The starting design is a nanobody with no settled position on its target, a bacterial PemK family transcriptional regulator. Every structure and binding outcome here comes from computation, and nothing has been measured.

The target sequence is: MAARVNHGEIWLYRFKAPDKRRPVLVLSRQEAIPLLHTVMVAPVTSTIRDAPSQVVVGIDEGMKGPSAISLDHVQTVERSRLVQYVGALGPAKRREVCRALTIATGCV

The starting nanobody is: QLQLVESGGGLVQAGGSMRLSCAASRNIDFNYMGWHRQAPGKQRELVAKIEDGRIYYADSVKGRFTISRDNTKNTVYLQMNSLKVEDTAVYYCAAADDDDFYYYWGQGTQVTVSS

Residues are numbered sequentially along each chain, without an antibody numbering scheme. Every mutation is in the binder, and each candidate is built from and compared with the current lead, which at first is the starting design.

What happens to complex formation with four CDR3 mutations: D to Y at position 97, D to E at positions 99 and 100, and Y to L at position 103? It is predicted to be disfavoured. Neither design settles on the target, so no contacts explain the decline.

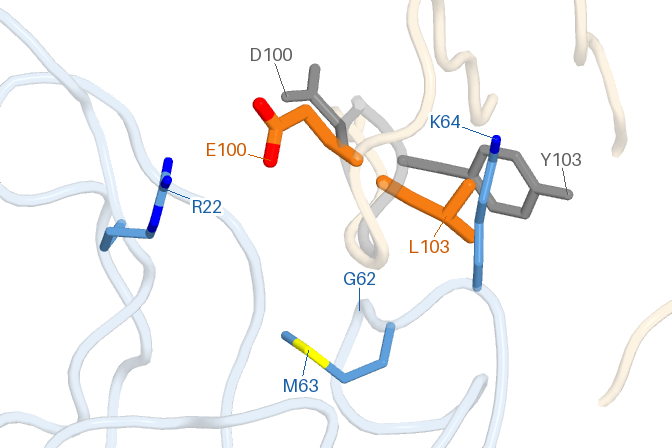
Y to L at position 103 and D to E at position 100, with old side chains gray, new ones orange, and target R22, G62, M63 and K64 blue. Throughout, dashed lines are the polar contacts of just the one model drawn; the discussion ignores those that don't recur across predictions.

Should the binder do worse with F to T at position 101, Y to M at position 102, and Y to N at positions 103 and 104? Yes, weaker binding is predicted. Losing four aromatic rings may remove useful packing surface, but there is still no reliable placement against which to check that idea.

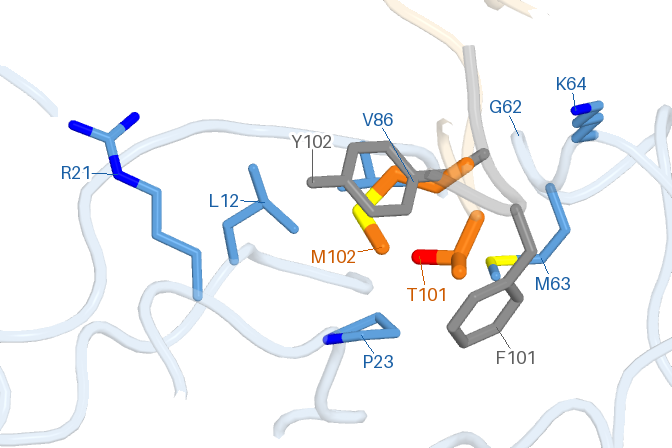
F to T at position 101 and Y to M at position 102, with target L12, P23, M63 and K64.

After N to D at position 31, D to L at position 97, D to K at position 98 and Y to L at position 103, how well does the nanobody bind? Far better, by prediction, and this candidate becomes the current lead.

It now has a defined position around target K64. In CDR1, D31 forms a salt bridge with that lysine, while the backbones of binder L97 and K98 hydrogen bond to it. Binder L103 rests against target G62 and K64 and pairs its backbone with that of G62. A carboxylate and backbone carbonyls are natural partners for a lysine's positive charge, though no single mutation can take the credit.

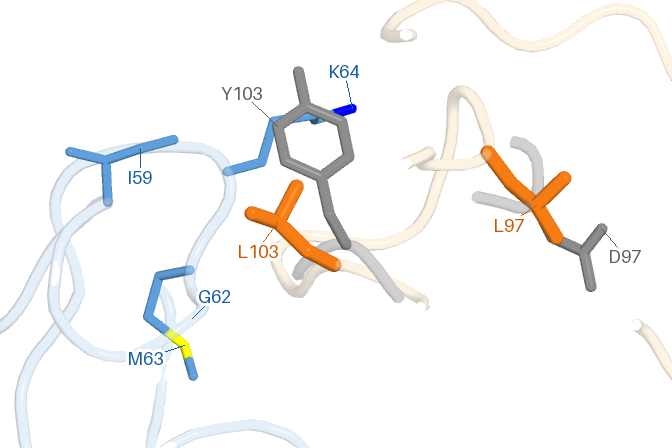
Y to L at position 103 and D to L at position 97, with target I59, G62, M63 and K64.

Does it stick better with D to E at position 31, L to E at position 97, L to W at position 103 and Y to Q at position 104? No, predicted binding is far worse. The old residues at 31, 97 and 103 engage target K64, and Y104 lies against target Q84. The candidate loses its defined position, and the blame cannot be divided among the mutations.

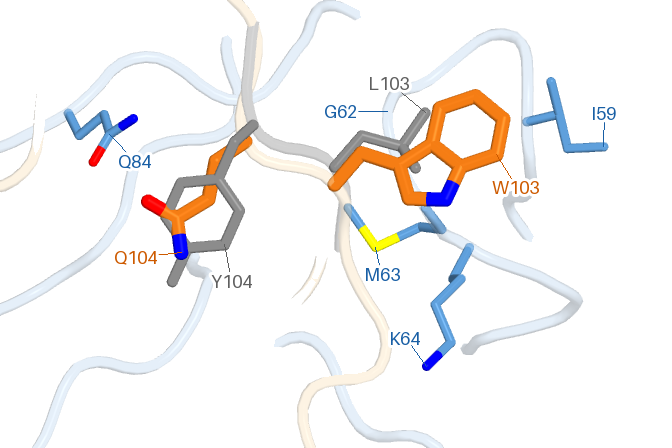
L to W at position 103 and Y to Q at position 104, with target G62, K64 and Q84.

Is binding up, down or flat after D to G at position 100? Sharply down, in the prediction. D100 hydrogen bonds to target K64 through its backbone, which glycine could also do, yet the binder no longer settles. Glycine's flexibility may make the loop's binding shape harder to hold.

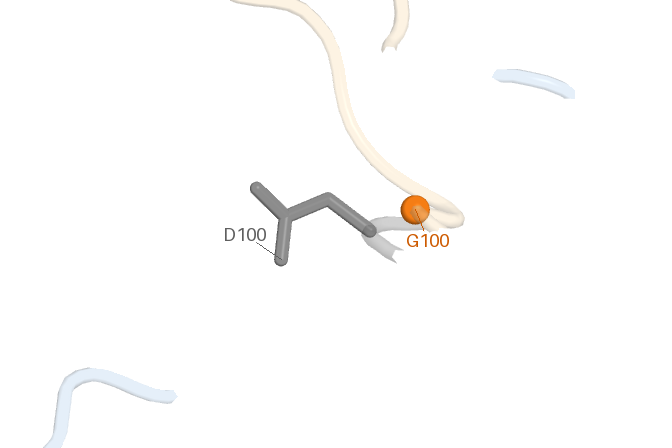
D to G at position 100, with no target residue near enough to be drawn.

Would binding be better or worse after Y to W at position 32? Worse, according to the model. Both rings pack against target I59 and K64, so the contacts do not explain the loss. The larger indole may simply fit this CDR1 site less comfortably.

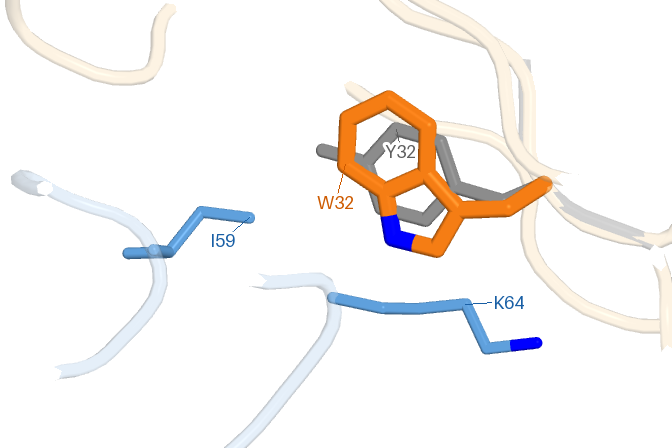
Y to W at position 32, with target I59 and K64.

How does Y to M at position 102 affect complex formation? It is predicted to be strongly disfavoured. Y102 lies on a hydrophobic patch formed by target L12, P23 and M63, and with methionine the binder has no dependable placement. Methionine is hydrophobic too, which suggests that the patch needs something more specific, perhaps a broad, rigid ring.

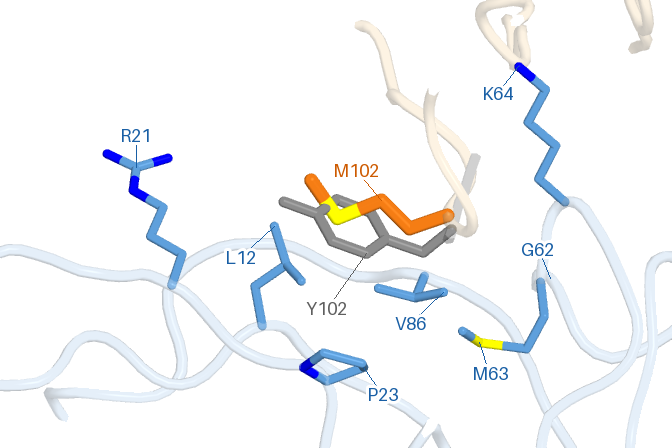
Y to M at position 102, with target L12, P23, M63 and V86.

Should Y to N at position 104 leave the binder worse off than the current lead? No, it is expected to bind far better, and the mutation is carried forward. Tyrosine only leans on target Q84, whereas asparagine hydrogen bonds to it. Amides can both donate and accept hydrogen bonds, so this compact polar pairing plausibly accounts for the gain.

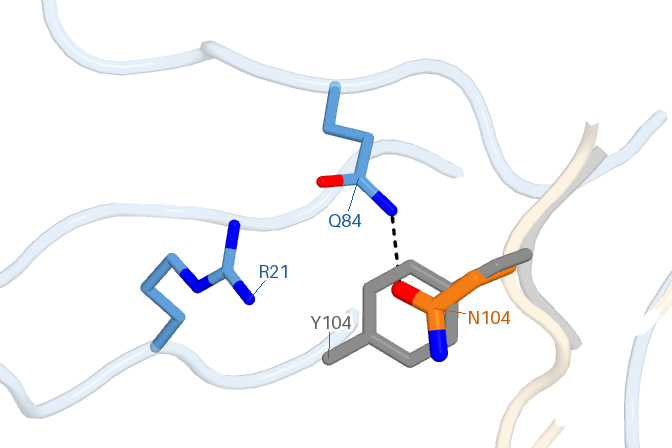
Y to N at position 104, with target R21 and Q84.

How well does it bind after L to W at position 97 and K to V at position 98? Predicted binding is about as before, so the current lead stays. Both positions keep their backbone hydrogen bonds to target K64, which may explain why such different side chains are tolerated. Binder L46 loses its packing against target I59 at no evident net cost.

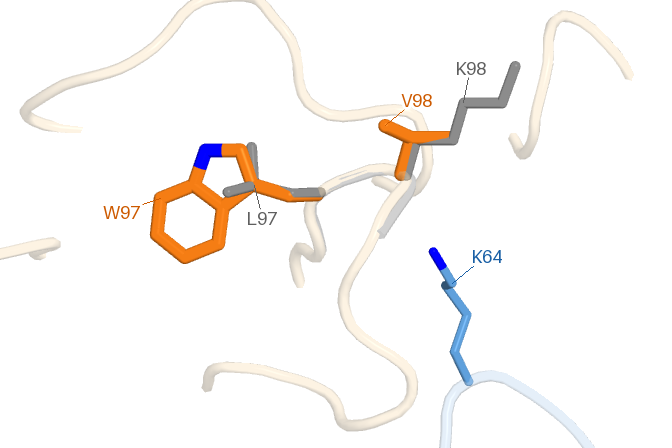
L to W at position 97 and K to V at position 98, with target K64.

Does L to I at position 97 make the binder stick better? No, modelled binding stays roughly where it is, and leucine is retained. The backbone bond from position 97 to target K64 fades to a glancing contact. Binder K98 also loses its bond to that lysine, binder Q43 its bond to target E61, and binder L103 its packing on target M63. The contacts do not explain why these losses matter so little.

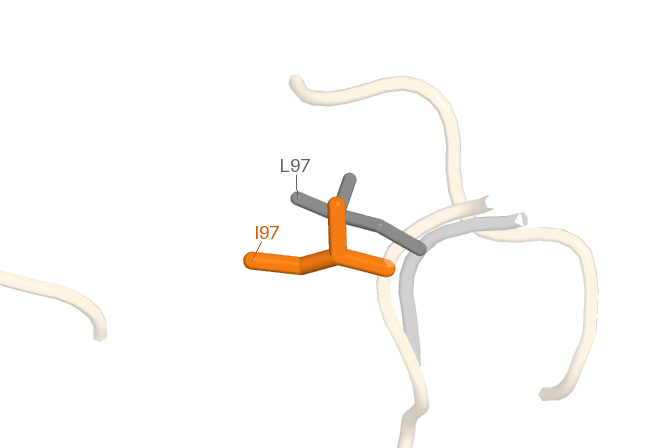
L to I at position 97, with no target residue within drawing distance.

Which way does binding go after A to G at position 96, K to D at position 98, L to F at position 103 and N to Y at position 104? Far down, as computed. Position 96 lets go of target K64, and position 98 now only grazes it. F103 keeps the backbone bond to target G62 and the packing on K64, but no longer packs against G62 or M63. Y104 trades the hydrogen bond to target Q84 for packing.

Elsewhere, binder D31 loses its salt bridge and Y32 leaves target I59 and K64. New contacts, from binder L2 to target Q84 and from binder R44 and W105 to target I59, apparently fail to compensate.

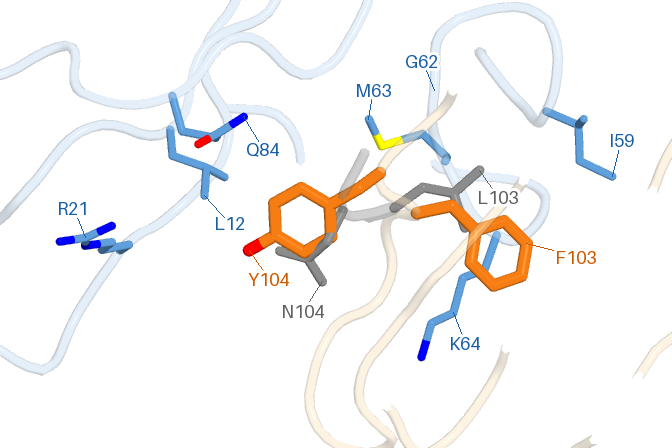
L to F at position 103 and N to Y at position 104, with target G62, M63, K64 and Q84.

Would it bind better or worse with D to N at position 52 and D to E at position 100? Better, the prediction says, and both mutations join the current lead. Position 52, in CDR2, makes no lasting target contact in either form, and E100 keeps the backbone bond to target K64. The contacts leave the gain unexplained, and either mutation could be responsible.

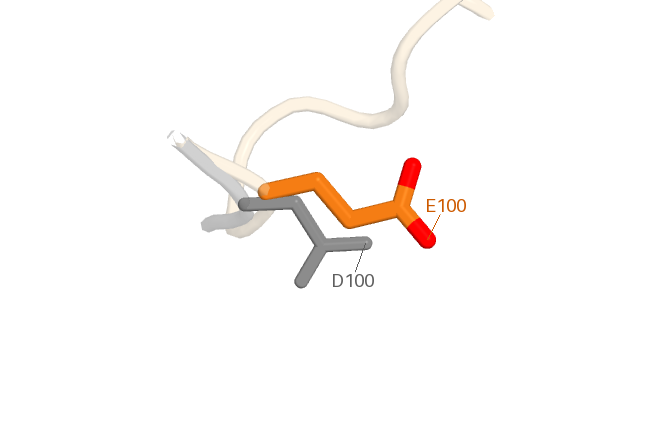
D to E at position 100, with no target residue close enough to appear.

What do E to Q at position 51 and F to T at position 101 do to complex formation? It is predicted to be essentially unaffected, and neither is kept. Position 51 just brushes target K64 either way. T101 gives up the ring's packing on target P23, V44, T45, S46, M63 and S67 but keeps the backbone pairing with K64, while binder Y102 shifts from target P23 to V86. The backbone at 101 may therefore matter more than the ring.

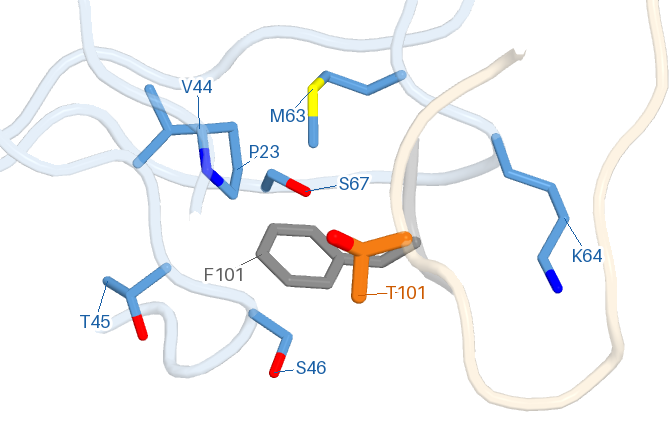
F to T at position 101, with target P23, V44, T45, S46, M63, K64 and S67.

Should a candidate with E to W at position 51 and K to Q at position 98 bind worse? No, it is expected to bind about the same, and the current lead stands. Tryptophan turns a slight touch on target K64 into packing, and Q98 preserves the backbone bond to it. The extra contact brings no apparent net benefit.

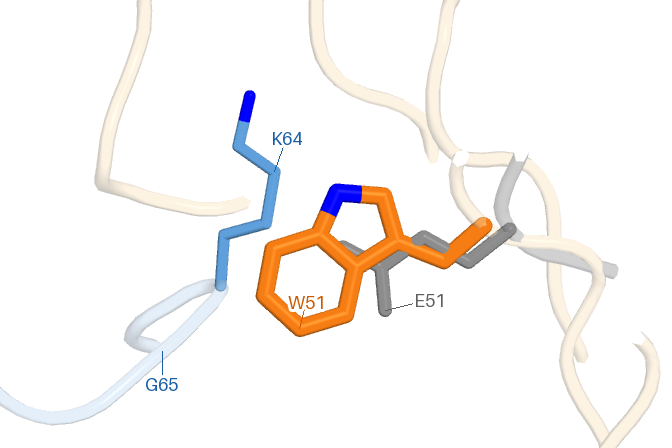
E to W at position 51, with target K64 and G65.

How well does it bind after L to Y at position 97, K to D at position 98, E to D at position 100 and N to Y at position 104? Much less well, by prediction. The backbone bonds to target K64 all survive, but the hydrogen bond to target Q84 reverts to packing. That reverses a large gain from a single mutation, making position 104 the likeliest cause, although the others may contribute.

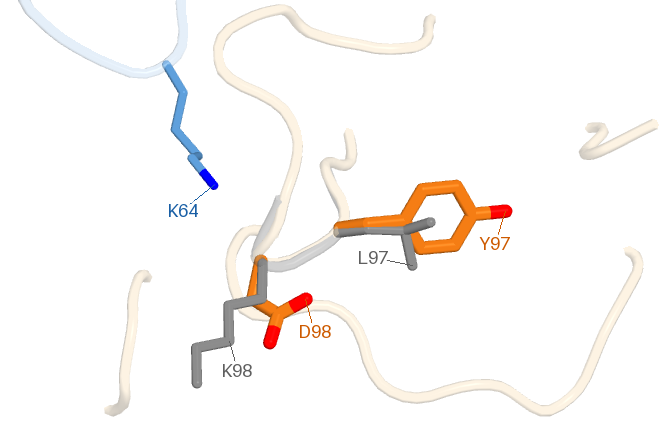
L to Y at position 97 and K to D at position 98, with target K64.

Do Y to F at position 102 and L to Y at position 103 improve the grip? No, computed binding is far worse, with no stable placement. In the current lead, Y102 covers target L12, P23 and M63, and L103 fits against target G62, M63 and K64. The missing hydroxyl at 102, the added bulk at 103, or both could be at fault.

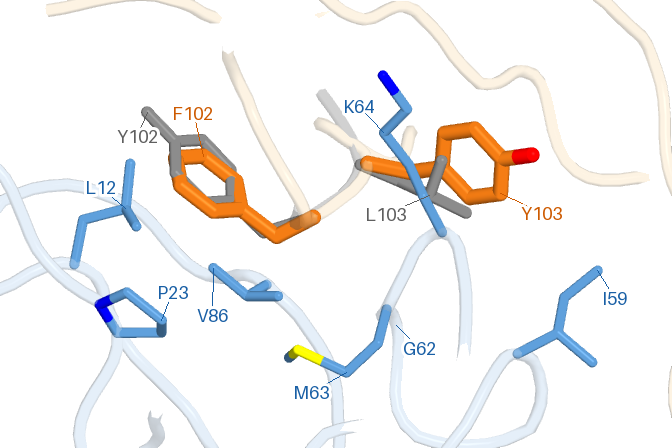
Y to F at position 102 and L to Y at position 103, with target L12, P23, G62, M63 and K64.

Does binding rise, fall or hold after D to I at position 31, Y to I at position 32, A to T at position 96 and N to D at position 104? It is predicted to fall steeply, and the binder's position becomes uncertain. Binder D31, Y32 and A96 all contact target K64, and N104 bonds to target Q84. Disturbing both sites, including the charge partner of the lysine, may be too much at once.

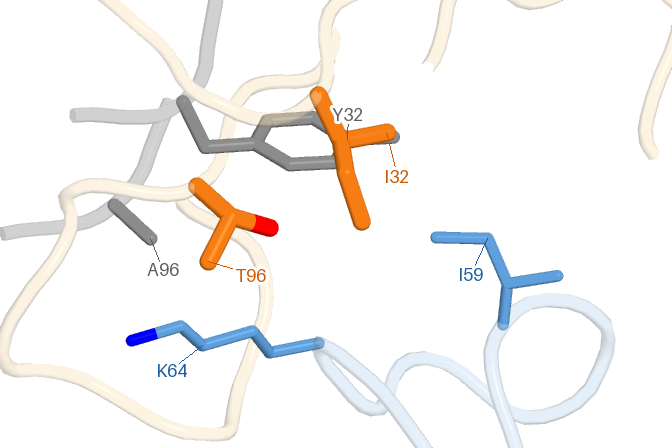
Y to I at position 32 and A to T at position 96, with target I59 and K64.

Would binding be better or worse after F to P at position 101 and L to F at position 103? Far worse, in the model, and no clear arrangement emerges. F101 and L103 pair their backbones with target K64 and G62, respectively. Proline lacks an amide hydrogen and restricts the backbone, so it could disrupt this pairing, but the larger residue at 103 may share the blame.

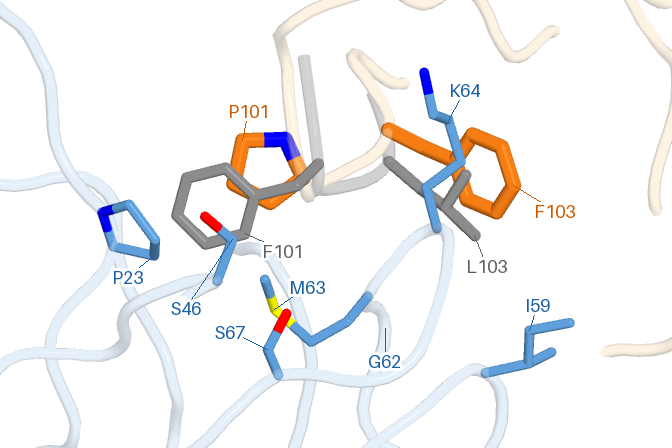
F to P at position 101 and L to F at position 103, with target P23, G62, M63 and K64.

What becomes of complex formation with F to A at position 101 and Y to E at position 102? It is predicted to be strongly disfavoured, and the binder finds no settled position. Both rings that cover target P23 and M63 are gone. Since threonine is tolerated at 101, a charge facing the hydrophobic patch from 102 seems the likelier problem.

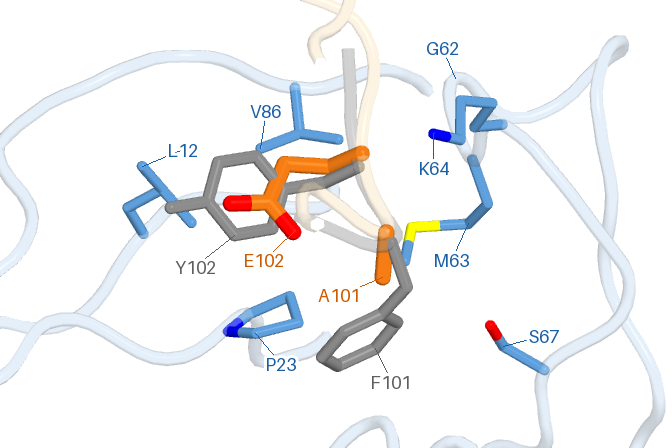
F to A at position 101 and Y to E at position 102, with target L12, P23, M63 and K64.

The best design overall is the current lead, which differs from the start by carrying D31, N52, L97, K98, E100, L103 and N104. It is predicted to bind far better than the starting nanobody, with a confidently modelled interface.

Its sequence is: QLQLVESGGGLVQAGGSMRLSCAASRNIDFDYMGWHRQAPGKQRELVAKIENGRIYYADSVKGRFTISRDNTKNTVYLQMNSLKVEDTAVYYCAAALKDEFYLNWGQGTQVTVSS

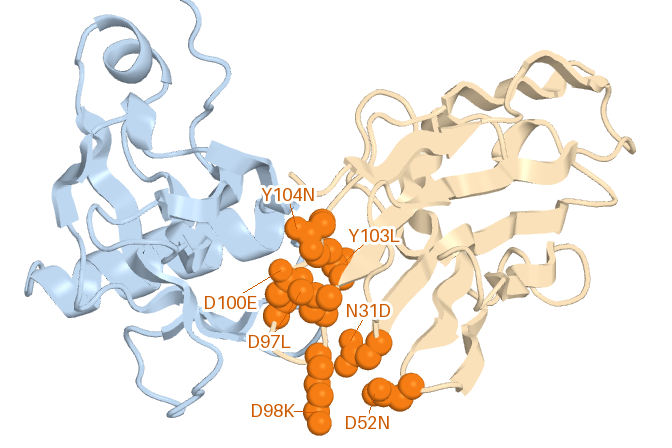
The whole final complex, with the target pale blue, the binder pale orange, and side chains that differ from the start as orange spheres.

The predictions favour a binder that surrounds target K64. An aspartate at binder position 31 supplies the opposite charge, Y32 and the small A96 pack against the lysine, and the backbones at 97, 98 and 100 hydrogen bond to it. Binder positions 101 and 103 pair with the backbone of the same target loop. Side chains at 51, 97, 98 and 101 have some freedom, while 100 does well with an acidic residue.

Beside that loop, the predictions favour tyrosine at 102 for the hydrophobic patch of target L12, P23 and M63, leucine at 103, and the short amide of asparagine at 104 for target Q84. The framework adds contacts that no mutation tests: binder H36 and L46 meet target I59, binder Q43 bonds to target D60, E61 and A88, and binder W105 lies on target Y85 and V86.

Single mutations argue against glycine at 100, methionine at 102, tyrosine at 104 and, less strongly, tryptophan at 32. Aromatic residues at 103, aspartate at 98, proline at 101 and a negative charge at 102 also accompany large predicted losses, but only alongside other mutations, so those warnings are less certain.